Designing a nanobody against the cell division suppressor protein

Target sequence: MSKPLIFTVLLMATALLAGYTAEPEPQLISYKVTVRDGESVWDACARVASDKDRMQELVYNALKENRINDPGNVQPGTELIIRVKEMK

Starting nanobody, numbered sequentially along the chain: QVQLVESGGGVVQPGRSLRLSCAASGSTLPIVLMGWYRQAPGKQRELVASINSNIGYTNYADSVKGRFTISRDNSKNTMYLQMNSLKPEDTAVYYCYAIPDTGTITPLREEYAYWGQGTQVTVSS

Computed backbone of the complex, before any changes:
Amino acid sequence: MSKPLIFTVLLMATALLAGYTAEPEPQLISYKVTVRDGESVWDACARVASDKDRMQELVYNALKENRINDPGNVQPGTELIIRVKEMK
Amino acid sequence: QVQLVESGGGVVQPGRSLRLSCAASGSTLPIVLMGWYRQAPGKQRELVASINSNIGYTNYADSVKGRFTISRDNSKNTMYLQMNSLKPEDTAVYYCYAIPDTGTITPLREEYAYWGQGTQVTVSS
Repeated sequence: MSKPLIFTVLLMATALLAGYTAEPEPQLISYKVTVRDGESVWDACARVASDKDRMQELVYNALKENRINDPGNVQPGTELIIRVKEMK
Repeated sequence: QVQLVESGGGVVQPGRSLRLSCAASGSTLPIVLMGWYRQAPGKQRELVASINSNIGYTNYADSVKGRFTISRDNSKNTMYLQMNSLKPEDTAVYYCYAIPDTGTITPLREEYAYWGQGTQVTVSS
């Protein structure tokens, strides 16, 4: 009982530690995106978003990085730096 | 199409300063991003500093923060790297790079950049 159980627990703990190694963080790809007429910051982000991006997080980071305090006042022609997760 | 000419490299003693320049010519499109990479012998090329031309955001490698300042004169299409408090570990070939605008979406990746031929910076006592 004690020896096999200890061996099993050690194996499971080792597997948990091995599986705990995080997947490699996805690299970010930067884009300059120019806001089109009638386009929101959300829409601009969506044009470059990958399958791995969460749109709310992407838009929040884009607003923060571009120092946009009022998303409703972003005019057409505004250039944004948007960083998206690489598909991979 | 885009030609980049670096200048300002040289040999200096530790603690001294150098100012690198990179002049861009031949582009009919605005340059969105310019910056510097460096490569020391036997080491991988590393980003030193970059500047986005439209919103003025700068980025620096941790190893140069507080010592190096990147700036740009858009009227001359010229970028500068002021390198203060130079150390022997700053010895490298410094490469200027630039990414021209390609429309409403421009990827800011080095494989889309134009590159200078490099200028040597040597910091030794």

All structures here are modelled, and every statement about binding is a computed prediction rather than a measurement.

1. What do N52E, N54R, Y57V and Y112N do to the starting design? Together they are expected to enhance affinity, and this candidate becomes the reference. In CDR2, Val57 stays against the target's Glu65 but gives up tyrosine's hydrogen bonds to the backbone there. Arg54 bonds to the backbone of target Glu79, and its positive charge may offset the acidic Glu52 arriving nearby. Asn112 stays off the interface. The nanobody also shifts, so no single replacement can take the credit.

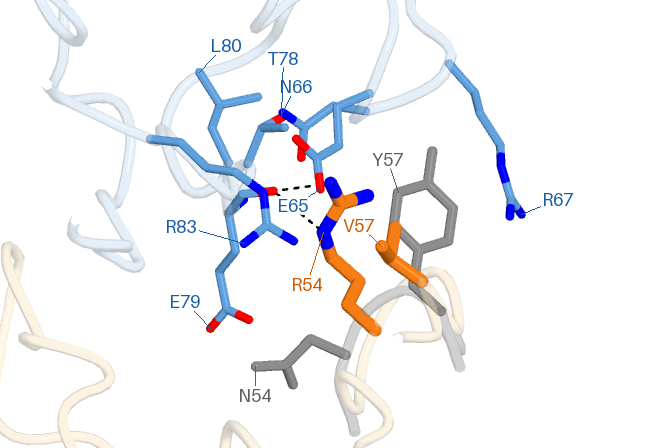
Y57V and N54R near target Glu65, Asn66 and Glu79, with old side chains gray, new ones orange and target residues blue. Dashes in these pictures mark polar contacts in a single prediction; only those that persist from model to model count as bonds in the text.

2. How do T106D and E110Y fare in CDR3? Affinity is expected to fall sharply, and the model finds no reliable binding arrangement. Thr106 paired its backbone with target Lys32, whereas Glu110 had no lasting contact. Aspartate favors an extended strand less than threonine does, which may matter more than its attraction to lysine.

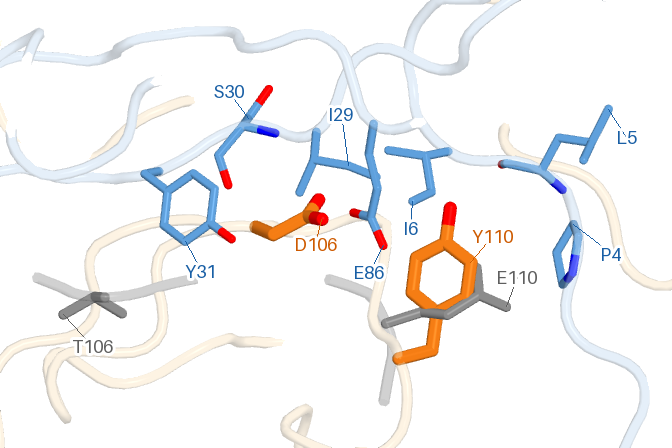
T106D and E110Y overlaid on the reference pose, near target Ile29, Ser30 and Tyr31.

3. What if CDR3 takes T104R, I105V and R109P? The set is expected to reduce affinity greatly, leaving the placement uncertain. Thr104 hydrogen-bonded to target Arg47, Ile105 nestled against Tyr31, Arg47 and Val48, and Arg109 formed a salt bridge with Glu86. Charge repulsion at Arg47, a smaller hydrophobic anchor and the removal of that bridge could all contribute.

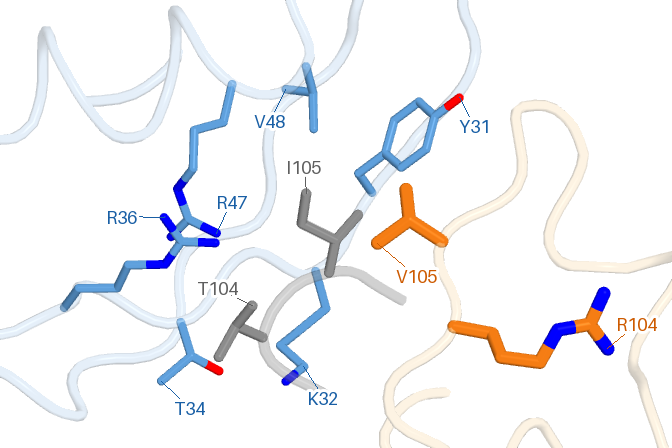
I105V and T104R overlaid on the reference pose, near target Tyr31, Arg47 and Val48.

4. Where do S50K, R54G and I105A lead? They are expected to reduce affinity. Ala105 only grazes the target patch that isoleucine covered, Gly54 loses the hold on target Glu79, and position 50 remains out of contact. The nanobody moves, and more of CDR2 lets go. Trimming side chains at two contact sites probably costs too much buried surface.

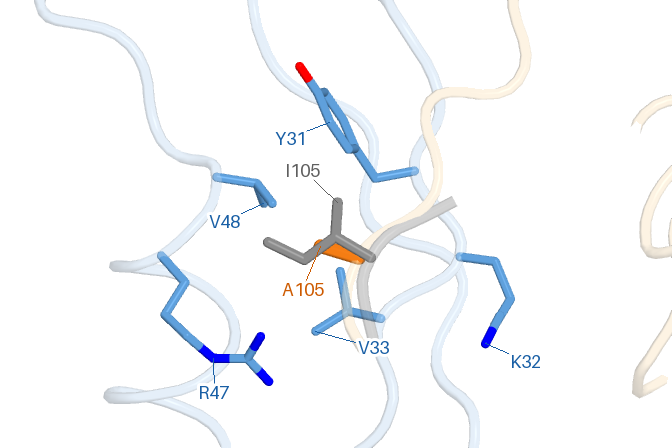
I105A beside target Tyr31, Val33, Arg47 and Val48.

5. What comes of E52Y, R54N and T106D? A steep drop in affinity is expected, with no dependable model of the complex. Glu52 lay against target Ile81, and Arg54 bonded to Glu79. T106D has now appeared in two heavy losses, which makes it a suspect, though the CDR2 replacements could also be responsible.

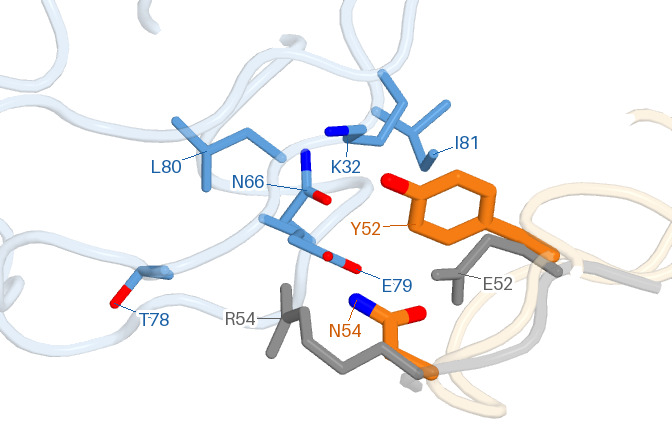
E52Y and R54N overlaid on the reference pose, near target Glu79 and Ile81.

6. How does the nanobody respond to Y97W and D101E? This pair is expected to reduce affinity. Position 97 is away from the target before and after. Glu101 keeps aspartate's salt bridge with target Lys32, but the backbone bond from the nanobody's Gly103 to that lysine disappears, as do some CDR2 contacts. The longer acid may keep the charge pairing at the expense of the loop's fit.

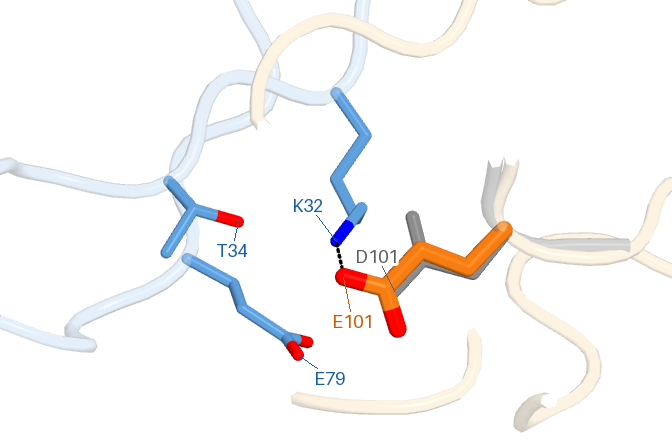
D101E beside target Lys32, Thr34 and Glu79.

7. What happens with G56N, N59I and T104G? Expected affinity drops considerably. Gly104 keeps the backbone pairing with target Thr34 but lacks threonine's hydrogen bond to Arg47, and the nanobody's Ile105 leaves that arginine too. In CDR2, Asn56 loses a faint contact with target Arg67, while Ile59 brushes Arg83. Glycine allows backbone turns that other residues resist, so replacing Gly56 may also contribute.

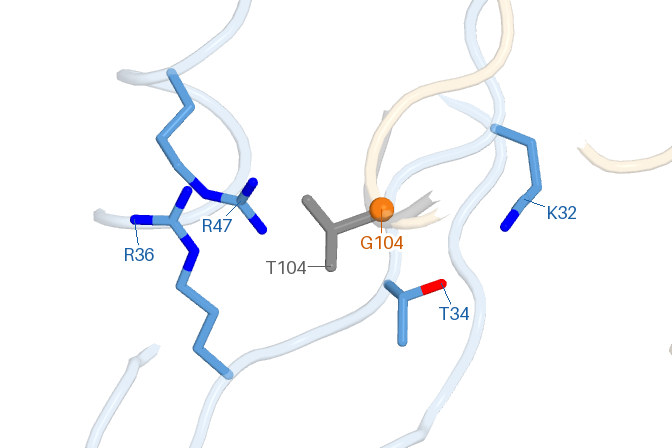
T104G near target Thr34, Arg36 and Arg47.

8. What is the effect of P100L, T104Q and R109T? They are expected to enhance affinity, and all three pass into the new reference. Gln104 keeps the backbone pairing with target Thr34 without bonding to Arg47. Thr109 gives up the Glu86 salt bridge and only skims Ile29, while Leu100 stays clear of the target. These contacts do not explain the gain, but they suggest that neither lost bond is essential.

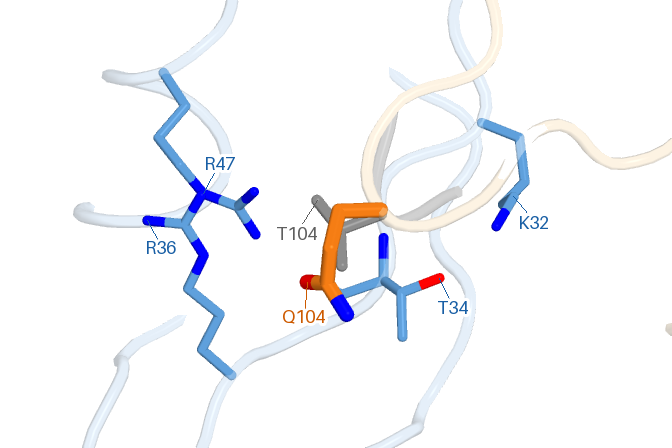
T104Q near target Thr34, Arg36 and Arg47.

9. What follows from T58D, D101N and T106F? The candidate is expected to bind much more weakly, and its position cannot be modelled reliably. Asn101 lacks the charge that paired with target Lys32, and Phe106 puts a bulky ring where threonine rested against the same lysine. Thr58 had only glanced off target Arg83, so disruption around Lys32 seems the likelier cause.

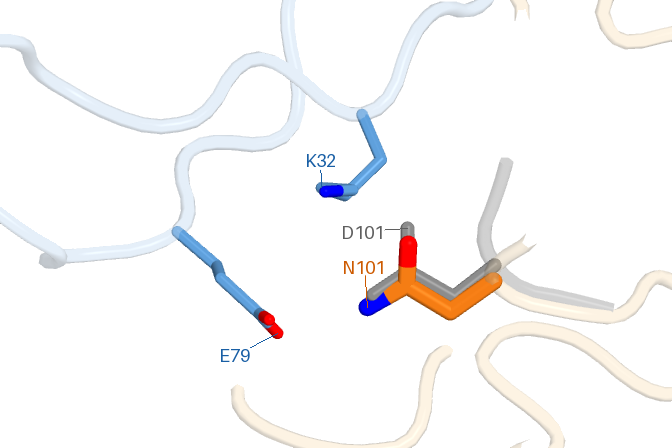
D101N overlaid on the reference pose, near target Lys32 and Glu79.

10. How do G56Y, D101Q and I105E turn out? They are expected to reduce affinity severely, with no trustworthy bound structure. Gln101 removes the charge facing target Lys32, and Glu105 brings an acid to the greasy site at Tyr31 and Val48. Burying a charge is costly, and replacing Gly56, which lay just within reach of target Arg67, may add strain.

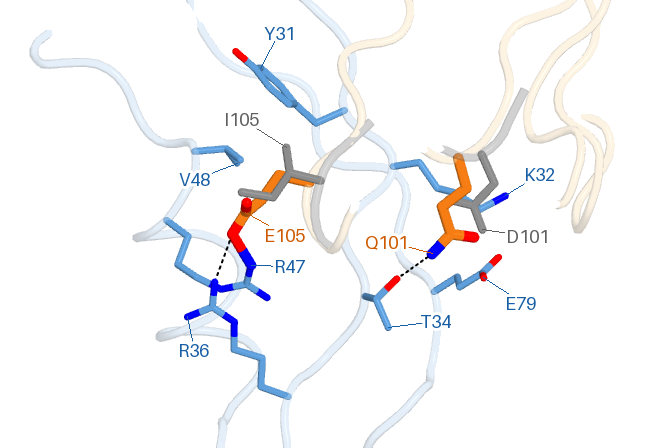
I105E and D101Q near target Tyr31, Lys32, Val48 and Glu79.

11. What about Q104S with P107V? Lower affinity is expected. Ser104 keeps the backbone pairing with target Thr34 and restores a hydrogen bond to Arg47, while Val107 meets Tyr31 as proline did. An added bond evidently does not guarantee a gain. Losing proline's rigidity may be the cost, though the contacts cannot settle it.

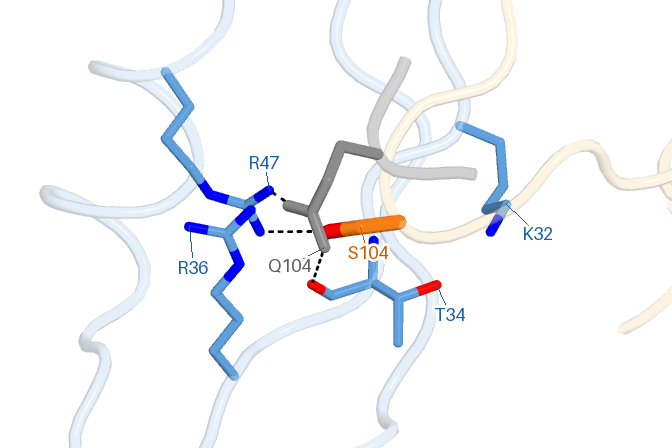
Q104S near target Thr34 and Arg47, with the reference nanobody overlaid on the new pose.

12. What do E52D, N59V and T109I bring? They are expected to reduce affinity. Asp52 stays against target Ile81 and avoids glutamate's close approach to the similarly charged Glu79. Ile109 finds target Met87, and position 59 still just brushes Arg83. The nanobody's Val57 loses contact with target Glu65, but these mostly favorable-looking changes give no clear reason for the decline.

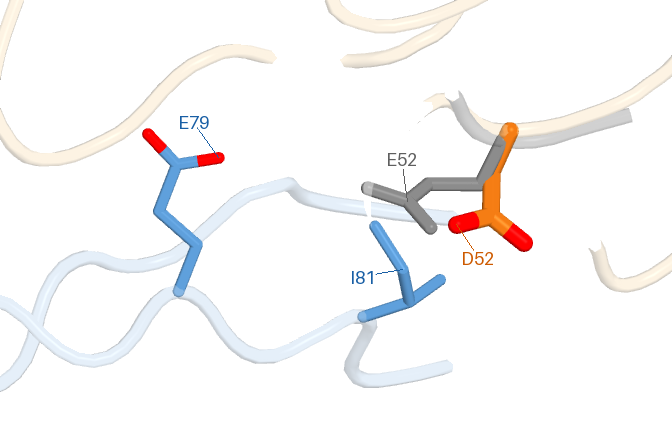
E52D beside target Glu79 and Ile81.

13. How does the reference change with L29N, I55G and Q104G? The trio is expected to enhance affinity and is carried forward. Gly55 gives up contacts with target Asn66 and Arg67, while the nanobody's Glu52 leaves Glu79 for a salt bridge with Arg83. Gly104 retains its pairing with target Thr34, Ile105 regains Arg47, and position 29 stays off the interface. Better charge matching plausibly helps. Gly104 also appeared in candidate 7, so that loss probably depended on the residues accompanying it.

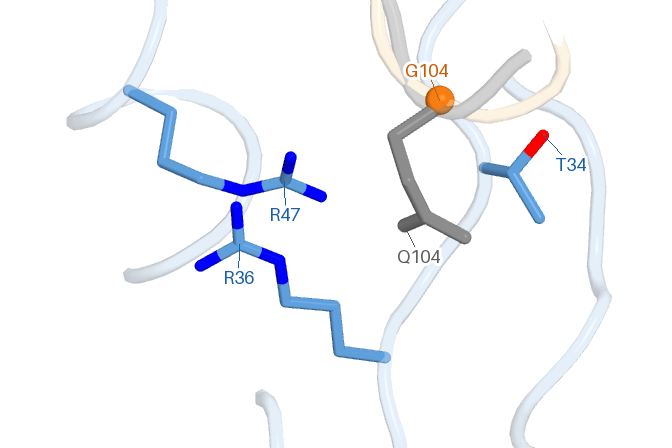
Q104G near target Thr34, Arg36 and Arg47.

14. What results from T106S and L108I? These are expected to reduce affinity drastically, and no binding mode is convincing. Thr106 and Leu108 paired their backbones with target Lys32 and Ser30, and their side chains lay along that strand. Serine removes a methyl group and isoleucine moves a branch toward the backbone, which suggests that this stretch is sensitive to small changes in shape.

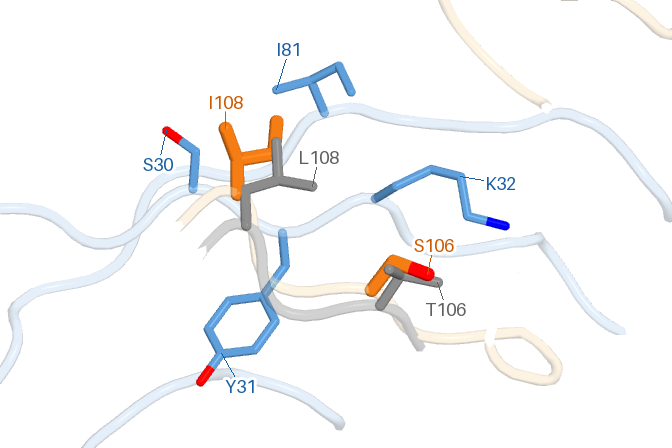
L108I and T106S beside target Ser30, Tyr31 and Lys32.

15. How do R54S, I105M and L108I perform? A large loss of affinity is expected, and the complex becomes uncertain. Ser54 is probably too short for arginine's bond to the backbone of target Glu79. Met105 is hydrophobic but lacks the branched shape that fitted among target Tyr31, Val33, Arg47 and Val48. L108I recurs from the previous candidate, again without being tested alone.

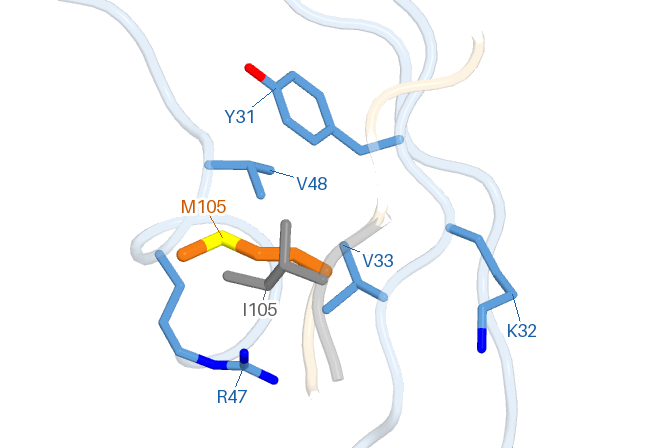
I105M among target Tyr31, Val33, Arg47 and Val48.

16. What do V57P, G104A and T109V yield? Affinity is expected to be far lower. Pro57 and Val109 touch the target only lightly, like their predecessors, and Ala104 still pairs with target Thr34. However, the nanobody shifts: Glu52 loses its salt bridge with target Arg83, and Ile105 loses Val33 and Arg47. Constraining the backbone at 57 or 104 may displace these anchors.

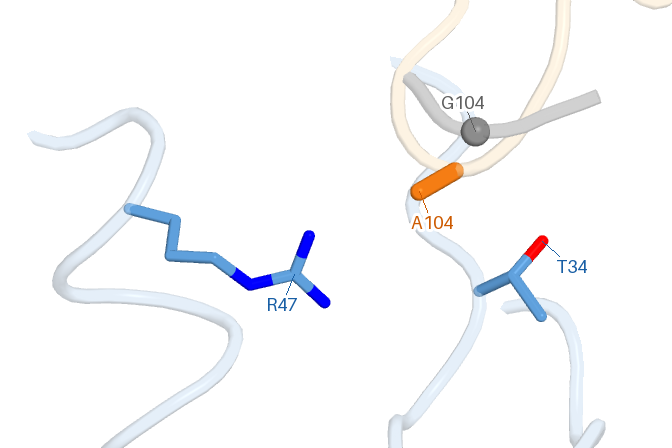
G104A near target Thr34 and Arg47, with the reference nanobody overlaid on the new pose.

17. Where do V57Q, D101E and I105V leave the design? They are expected to reduce affinity substantially, and the model cannot place the nanobody with confidence. Val57 had only slight contact with target Glu65 and Arg83. The other two replacements lengthen the acid facing target Lys32 and shorten the anchor beside Tyr31. Both appeared in earlier losses, hinting that length matters as well as chemical class.

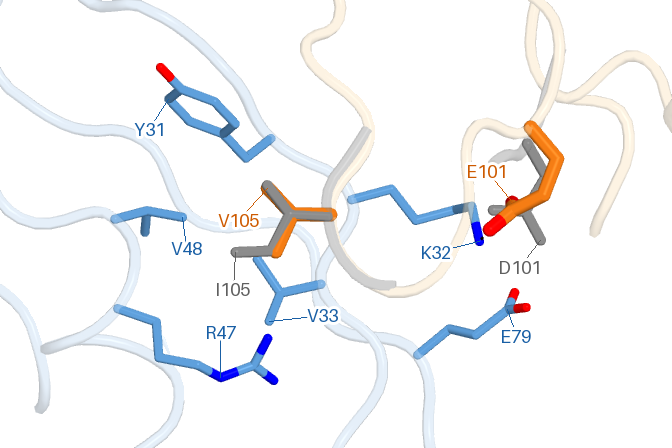
I105V and D101E near target Tyr31, Lys32, Val48 and Glu79.

18. What is the outcome of E52R, G104I and L108F? Much weaker binding is expected, with no settled arrangement. Arg52 puts a positive charge where glutamate paired with target Arg83, inviting repulsion. Ile104 and Phe108 add bulk at positions whose backbones bonded to target Thr34 and Ser30, which could disturb the strand pairing.

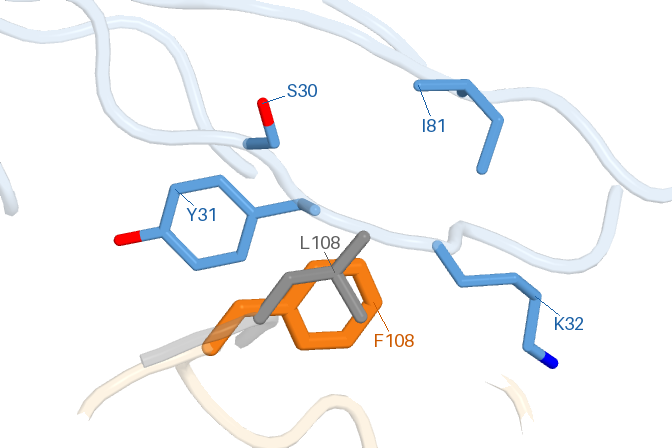
L108F overlaid on the reference pose, near target Ser30, Tyr31 and Lys32.

19. What do G55D and L108M do? They are expected to enhance affinity, giving a new reference. Met108 keeps the backbone pairing with target Ser30, and its side chain trades Tyr31 for Lys32. A flexible, unbranched chain may suit this surface. Asp55 comes unfavorably near target Glu65, but the neighboring Arg54 gains a hydrogen bond to target Asn66, which may compensate.

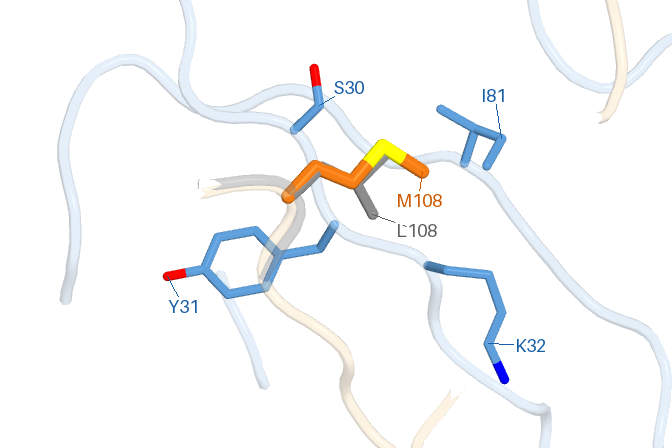
L108M beside target Ser30, Tyr31, Lys32 and Ile81.

Candidate 19 is the best design overall, with a confidently modelled interface and a predicted affinity far above that of the starting nanobody.

Final sequence: QVQLVESGGGVVQPGRSLRLSCAASGSTNPIVLMGWYRQAPGKQRELVASIESRDGVTNYADSVKGRFTISRDNSKNTMYLQMNSLKPEDTAVYYCYAILDTGGITPMTEENAYWGQGTQVTVSS

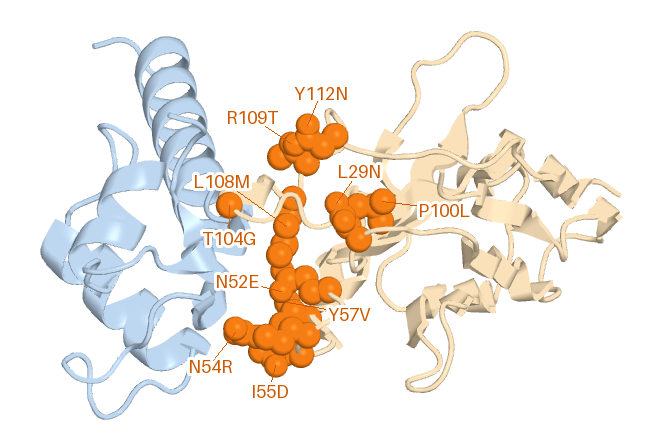
The final complex, with the target pale blue, the nanobody pale orange and side chains that differ from the start as orange spheres.

The predictions favor a CDR3 that runs along the target's strand, with positions 104, 106 and 108 pairing their backbones with Thr34, Lys32 and Ser30. They favor Ile105 in the patch formed by target Tyr31, Val33, Arg47 and Val48, and Asp101 as the short acid facing Lys32. Thr106 and Pro107 are best kept, while methionine or leucine suits 108. Position 104 can do without a side-chain bond, and glycine or glutamine serves there in the right setting. In CDR2, the predictions favor Glu52 opposite target Arg83 and a long, basic Arg54 reaching Asn66 and the Glu79 backbone.

They weigh against shrinking, reshaping or charging Ile105, neutralizing or lengthening Asp101, placing isoleucine or phenylalanine at 108, and replacing Gly56, Glu52 or Arg54. Because every candidate combines replacements, these preferences are inferences, best supported where several different candidates agree.